Side-chain swaps in an antibody against a Ruminococcus BetR domain

The target was a BetR domain-containing protein from Ruminococcus.

Target sequence: MTDTQLLMSCIKNCKLNVKSVAAQLNLTRQGFWKKITGRSEFKQSEIGKLTRLLKLDVDTQYKIFFANAVD

Starting antibody Fv, with each chain numbered sequentially: VH: EVQLVESGGGLVKPGGSLKLSCAASGFTFSKYEMSWVRQTPEKRLELVAHISHDGSSKYYPDTVKGRFTISRDNAKNTLYLQMSSLKSEDTAMYYCTRDYGNAPLFEYWGQGTTLTVSS VL: DIVMTQSHKFMSTSVGDRVSITCKASQDVDEYLAWYQQRPGQSPKLLIYSADFRQTGVPDRFTGSGSGTDFTFTISSVQAEDLAVYYCQQILKKPTTFGGGTKLEIK

The predicted pose of the binder on its target:
């Protein structure tokens, strides 16, 4: 289960927005919004791209994408 | 269709306690994050409590922390709000909400139940 | 907490007019802003999220715009049923917080 508000904060701190991040993942803005809110799951390749784009360290990546149990 | 029906509101003296209930239907209750949101007589909206789909995580703003407890019974499709040490500032219409995924977006609202805290 | 300010508590308009309601955040909330409508005697209804996405079933006369600290909610051609109080909400930081509301009155 994605930590939505932590991910939103990371996007903001990199001075990016949902629209620009979605484009880099080859997602529609609505498709990306569904993923960051947990209504749809991220693919492994998308997590990798987000990690590089947002310059996530290992602990932050884990907290965003892996710390919570699956719904 | 999604339905949320609050109950249990009433008139309570300061320092008193009251438990609100919210009966949910029309969706798989155990898959959704839920919240209580209140509307004051001045028409201000405030988050009161949030609970994760399995009840393992709860959040309270400082205004109610330590006095209110959110809980859920997924077998009965029911959300609860236990309120204690009630103050006149707690007078409001209390709404049960179904949240949009893990975001504090209140996608569906019940009709509300009124709490009045007065001497 | 992030304070959300709607500077106009009341606004008057006529059917067919274009009206815009503003909302200002005390901190940069990027695009993480929602708008709700509350008609008389009803519960609030989510209309707009992520600053400009319409919720399913919301007519396209309702639009949102802005990012950062300054946001606008626009009704392009007001209908009689749009008589309501409109609230903005930031969803970036806990606790989520709402503006004080703007009541749209129809002449």
């Amino acid at each position: 289960m994605t930590d939505t508000q932590l991910l939103m904060s990371c996007i903001k701190n990199c001075k990016l927005n949902v629209k620009s991040v979605a484009a880099q993942l080859n997602l529609t803005r609505q498709g990306f919004w569904k993923k960051i809110t947990g209504r749809s799951e991220f693919k492994q390749s998308e997590i990798g791209k987000l990690t590089r784009l947002l310059k996530l360290d290992v602990d932050t990546q884990y907290k965003i994408f892996f710390a919570n149990a699956v719904d | 269709e999604v339905q949320l029906v609050e109950s249990g509101g009433g008139l309570v003296k300061p320092g008193g306690s009251l438990k609100l209930s919210c009966a949910a239907s029309g969706f798989t209750f155990s898959k959704y994050e839920m919240s209580w949101v209140r509307q004051t007589p001045e028409k201000r909206l405030e988050l009161v409590a949030h609970i994760s789909h399995d009840g393992s995580s709860k959040y309270y703003p400082d205004t109610v922390k330590g006095r209110f407890t959110i809980s859920r019974d997924n077998a009965k499709n029911t959300l609860y709000l236990q309120m204690s040490s009630l103050k006149s500032e707690d007078t409001a219409m209390y709404y049960c909400t179904r949240d949009y995924g893990n975001a504090p977006l209140f996608e569906y609202w019940g009709q509300g139940t009124t709490l009045t805290v007065s001497s | 907490d992030i304070v959300m300010t709607q500077s106009h508590k009341f606004m008057s308009t006529s059917v067919g007019d274009r009206v815009s309601i503003t909302c200002k955040a005390s901190q940069d909330v990027d695009e993480y802003l929602a708008w709700y409508q509350q008609r008389p005697g009803q519960s609030p209804k989510l209309l707009i999220y992520s600053a400009d996405f319409r919720q399913t079933g919301v007519p396209d006369r309702f639009t949102g715009s802005g990012s950062g600290t300054d946001f606008t909610f626009t009704i392009s051609s007001v209908q009689a049923e749009d008589l309501a109080v409109y609230y903005c909400q930031q969803i970036l930081k806990k606790p989520t917080t709402f503006g004080g509301g703007t009541k749209l009155e129809i002449k």

Every structure and binding outcome described here was predicted by computation, and none was measured.

The first mutant combined light-chain I91N and L92F. Both original residues made backbone hydrogen bonds to target Q5, with I91 lying against target W33 and L92 against M8 and K12. Compared with the starting design, predicted binding heavily favored that incumbent. No reliable pose emerged; a polar amide may have suited W33 poorly, or the new ring may have crowded the site.

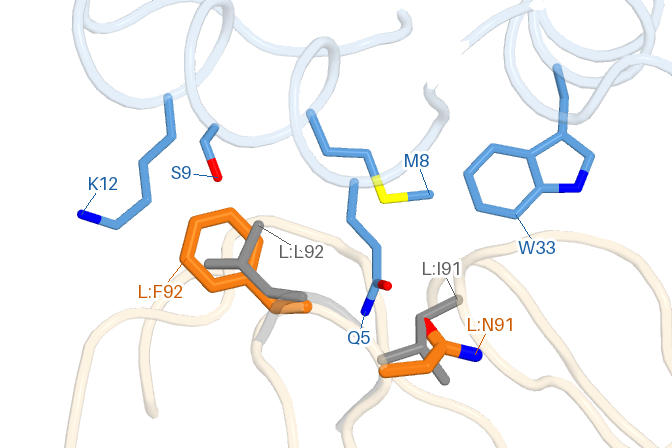
Light-chain I91N and L92F overlaid on the earlier pose near target Q5, M8, K12 and W33, with old side chains gray, new ones orange and target residues blue. Throughout, dashed lines are the polar contacts of just the one model drawn; some don't hold up in repeat predictions, and the text doesn't count them.

Light-chain I91L was paired with D52N, at an aspartate salt-bridged to target R29. Introducing them lowered predicted binding. L91 kept the isoleucine's contacts and N52 hydrogen-bonded to R29, but heavy-chain L105 lost touch with target W33, suggesting that even conservative swaps could disturb neighboring packing.

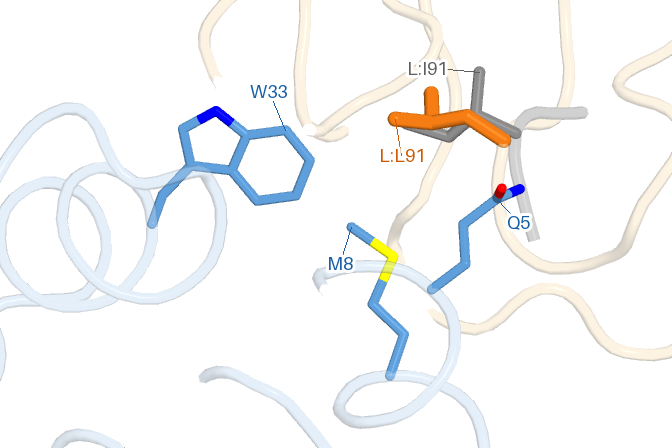
Light-chain I91L beside target Q5, M8 and W33.

Light-chain D52Q altered the same salt bridge, while heavy-chain H53I replaced a histidine that grazed target M1 and D71. What came of them was a decline in predicted binding. Without a dependable pose, the cause remained unclear.

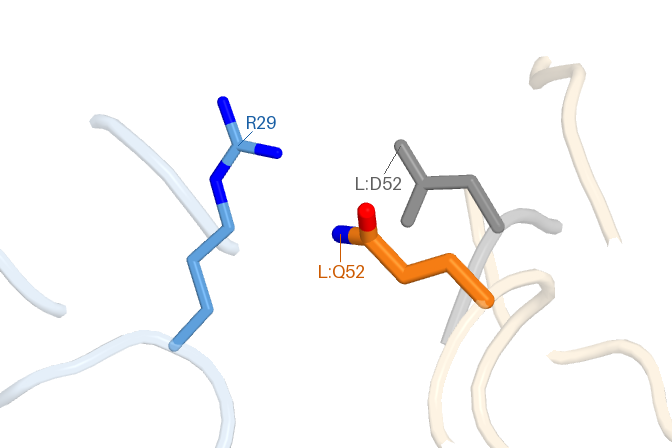
Light-chain D52Q beside target R29.

Light-chain Y32D replaced a ring resting on target M8, V18 and W33, and light-chain K93F a lysine that brushed Q5. Against the incumbent, the mutant was at a large predicted disadvantage. It could not be placed confidently, plausibly because a small, charged group was a poor partner for that nonpolar patch.

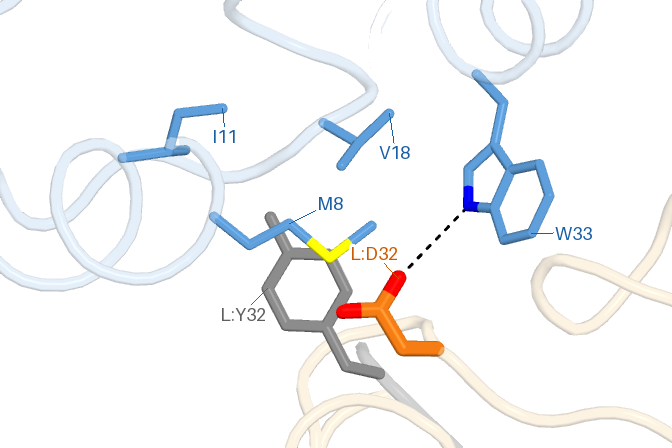
Light-chain Y32D among target M8, I11, V18 and W33.

Light-chain Y32F came with D30V, at an aspartate that skimmed target K12, L16 and N17. These swaps raised predicted binding, and the mutant became the incumbent. F32 retained the tyrosine's packing, so the hydroxyl seemed dispensable, and V30 settled against K12 and N17. Light-chain E31 and S50 lost their bonds to target R29, and neither swap could be credited alone.

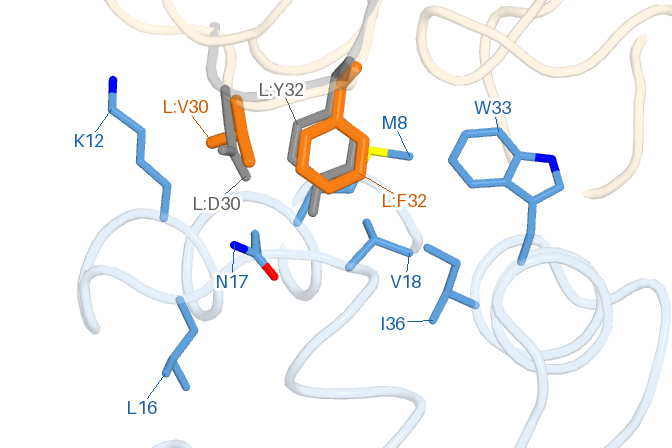
Light-chain Y32F and D30V near target M8, K12, N17, V18 and W33.

Heavy-chain Y100L and G101L changed a tyrosine packed against target W33, T37 and R39 and a glycine scarcely touching the latter two. The result was a steep decline in predicted binding. L101 found contacts along T37 to R39, but L100 only grazed R39, and heavy-chain N102 lost its backbone bond to T37. Losing the ring, or adding bulk at the glycine, probably unseated the loop.

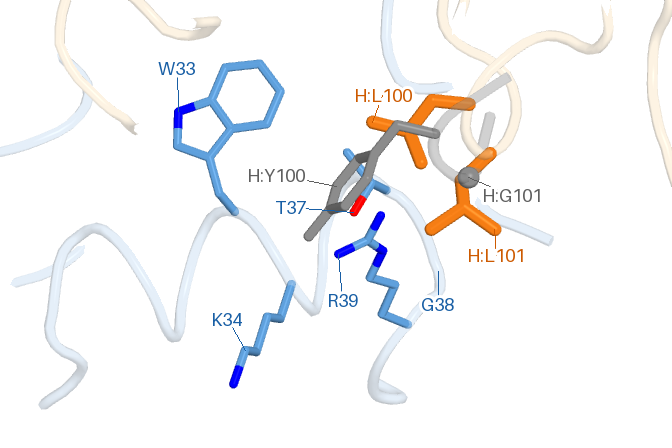
Heavy-chain Y100L and G101L near target W33, T37, G38 and R39.

Heavy-chain Y32R, at a residue in marginal contact with target R39, accompanied light-chain D52I, at the salt bridge to R29. In predicted binding, mutant and incumbent were about tied, and the incumbent stayed. R32 brought like charge near R39, while I52 packed against R29. Light-chain E31 regained its salt bridge to R29, perhaps standing in for the aspartate.

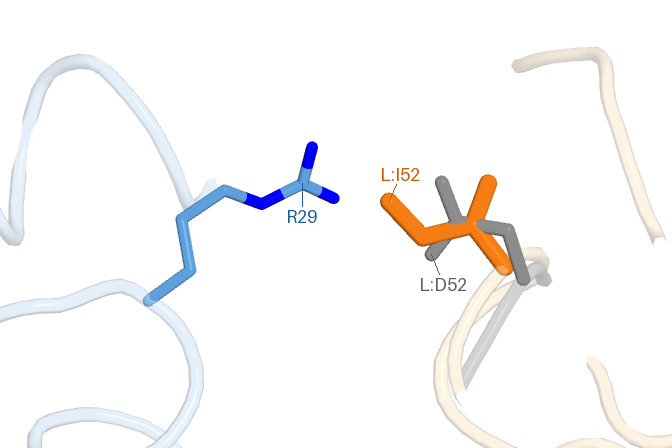
Light-chain D52I beside target R29.

Heavy-chain N102V replaced an asparagine hydrogen-bonded to the backbones of target T2 and T37, and light-chain F32V removed the ring on M8, V18 and W33. Introducing both sharply lowered predicted binding. No credible pose remained, perhaps because valine offers neither a side-chain hydrogen bond nor a broad packing face.

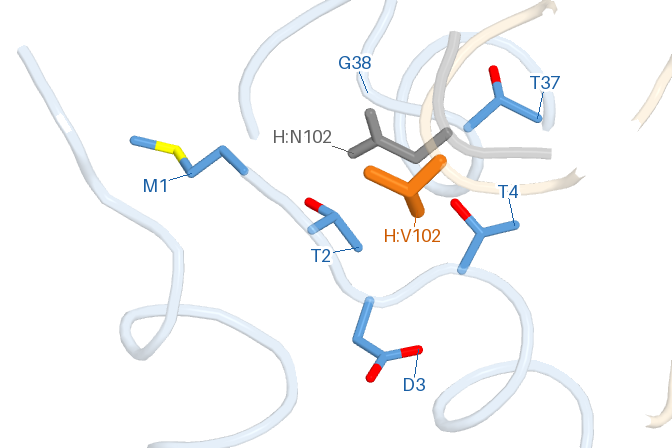
Heavy-chain N102V overlaid on the earlier pose near target M1, T2 and T37.

Light-chain F32L and D52G again altered that ring and the salt bridge to target R29. They brought a large drop in predicted binding. The pose was uncertain, but since D52 had once been replaced without net cost, suspicion fell on the lost ring or on glycine's flexibility.

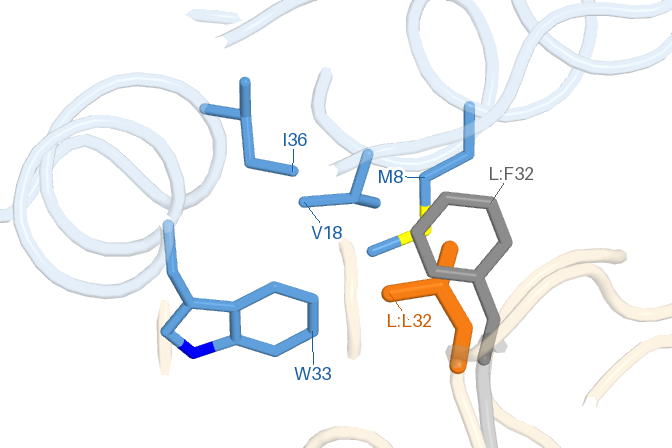
Light-chain F32L overlaid on the earlier pose near target M8, V18, W33 and I36.

Heavy-chain Y100W changed the ring on target W33, T37 and R39, while light-chain V30D restored aspartate where valine had touched K12 and N17. Against the incumbent, the predicted advantage went to the mutant, which took its place. W100 packed on target W33, K34 and R39 and hydrogen-bonded to T37 and, through its backbone, to R39. Light-chain D28 and D30 formed salt bridges with target K12. The larger indole, with its hydrogen-bond donor, and the restored charge may both have helped.

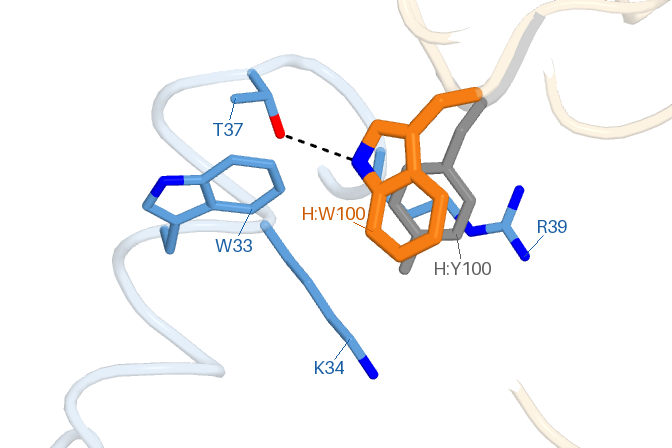
Heavy-chain Y100W near target W33, K34, T37 and R39, with the old binder overlaid on the new pose.

Heavy-chain N102Y and L105P replaced the asparagine bonded to target T2 and T37 and the leucine against W33. Together they greatly weakened predicted binding. No trustworthy pose was found; tyrosine may have been too bulky, or proline may have distorted the loop.

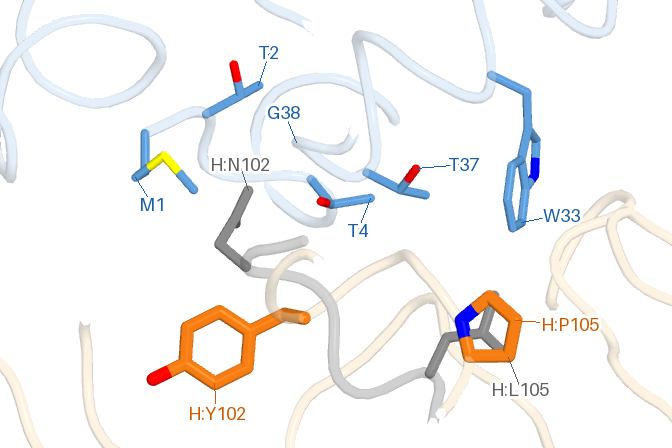
Heavy-chain N102Y and L105P overlaid on the earlier pose near target M1, T2, W33 and T37.

Light-chain S50E and I91K changed two residues touching target W33, the serine also being hydrogen-bonded to R29. What followed was a severe decline in predicted binding. The pose was unresolved, but burying charges beside W33 would likely have cost more than pairing with R29 could repay.

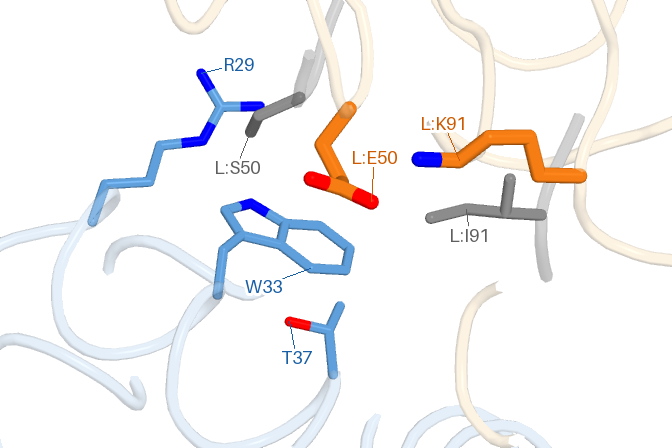
Light-chain S50E and I91K near target R29, W33 and T37.

Light-chain F32M replaced a ring that by now touched target T4, M8, V18, W33, I36 and T37, and light-chain F53L one resting on Q30. The predicted comparison went to the incumbent by a wide margin. L53 still met Q30, but M32 reached only M8, W33 and I36, suggesting that a flexible chain filled this site less well than a flat ring.

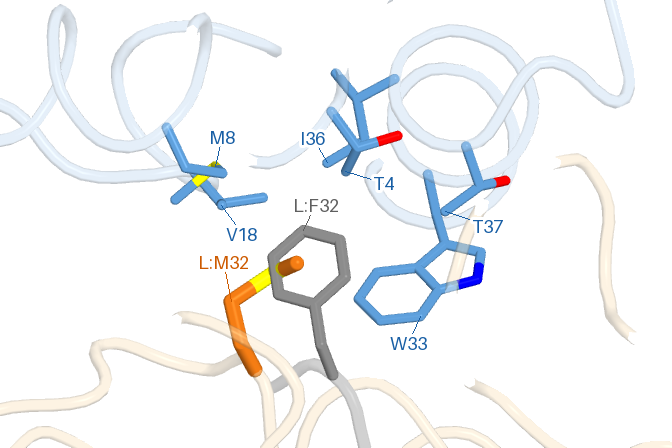
Light-chain F32M among target T4, M8, V18, W33, I36 and T37.

Light-chain I91F and L92Y put rings in place of side chains packed on target W33 and M8, respectively. Introducing them cut predicted binding drastically. F91 merely grazed target T37 and Y92 brushed Q5, while heavy-chain W100 lost contact with W33. The added bulk apparently shifted the interface.

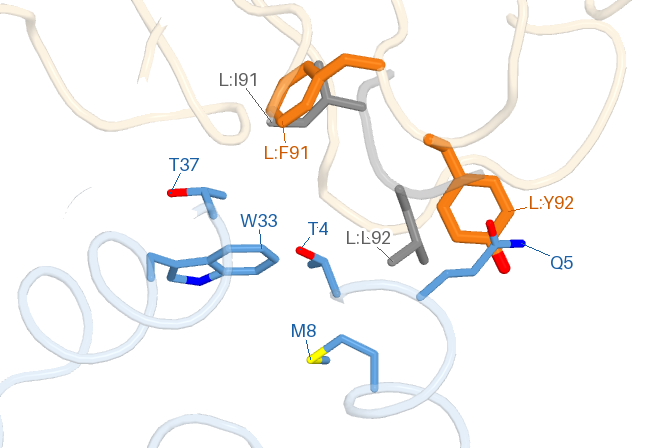
Light-chain I91F and L92Y near target Q5, M8, W33 and T37.

Heavy-chain L105E and light-chain K93N altered residues lying against target W33 and Q5, respectively. The outcome was a large fall in predicted binding. E105 still touched W33, N93 held no lasting contact, and heavy-chain W100 lost its hydrogen bond to target T37. A carboxylate against the indole was a plausible liability, though the swaps were not separated.

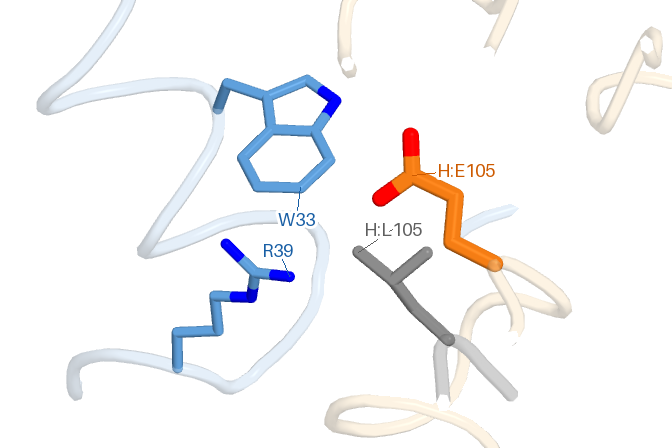
Heavy-chain L105E near target W33 and R39.

Heavy-chain E33H changed a residue barely reaching target M1, and light-chain D30E one that packed on M8 and salt-bridged to K12. Against the incumbent, predicted binding favored the mutant, which replaced it. H33 made no stable contact, E30 kept M8 but lost the salt bridge, and light-chain K94 gained a backbone bond to target Q5. These contacts did not readily explain the gain.

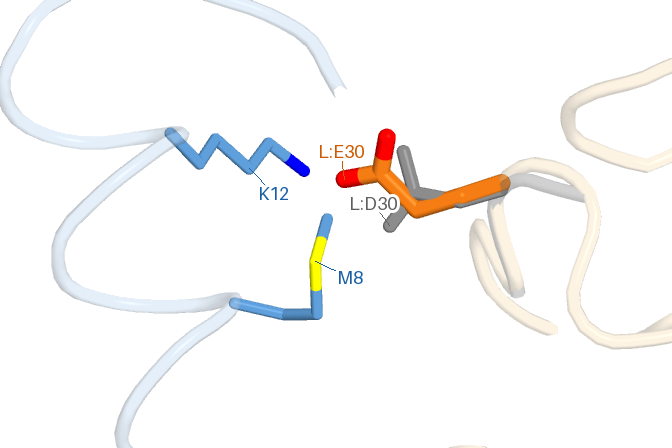
Light-chain D30E beside target M8 and K12.

This mutant was the best overall, carrying heavy-chain E33H and Y100W with light-chain D30E and Y32F. It was predicted to bind far better than the starting design, although its modelled interface was only moderately certain.

Final sequence: VH: EVQLVESGGGLVKPGGSLKLSCAASGFTFSKYHMSWVRQTPEKRLELVAHISHDGSSKYYPDTVKGRFTISRDNAKNTLYLQMSSLKSEDTAMYYCTRDWGNAPLFEYWGQGTTLTVSS VL: DIVMTQSHKFMSTSVGDRVSITCKASQDVEEFLAWYQQRPGQSPKLLIYSADFRQTGVPDRFTGSGSGTDFTFTISSVQAEDLAVYYCQQILKKPTTFGGGTKLEIK

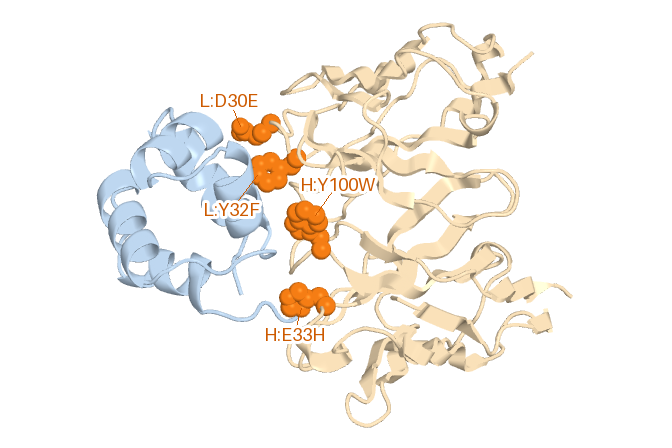
The final complex, with the target pale blue, the binder pale orange and side chains that differ from the start as orange spheres.

The predictions favored an interface built around target W33. It called for phenylalanine at light-chain 32, spanning the nonpolar patch with target M8, V18 and I36, and tryptophan at heavy-chain 100, reaching K34, T37 and R39. Aliphatic side chains completed the packing, with light-chain I91 and heavy-chain L105 on target W33 and light-chain L92 on M8. Heavy-chain N102 and A103 supplied hydrogen bonds to the target backbone.

At the rim, the favored design met basic target residues with acids: light-chain D28 at K12, light-chain E31 and D52 at R29, and heavy-chain E107 at R39, although D52 appeared replaceable in one setting. The predictions argued against nonaromatic residues at light-chain 32 or heavy-chain 100, new charges beside target W33, rings at light-chain 91 and 92, and replacing heavy-chain N102. Because every mutant carried two swaps, these preferences remained inferences from pairs.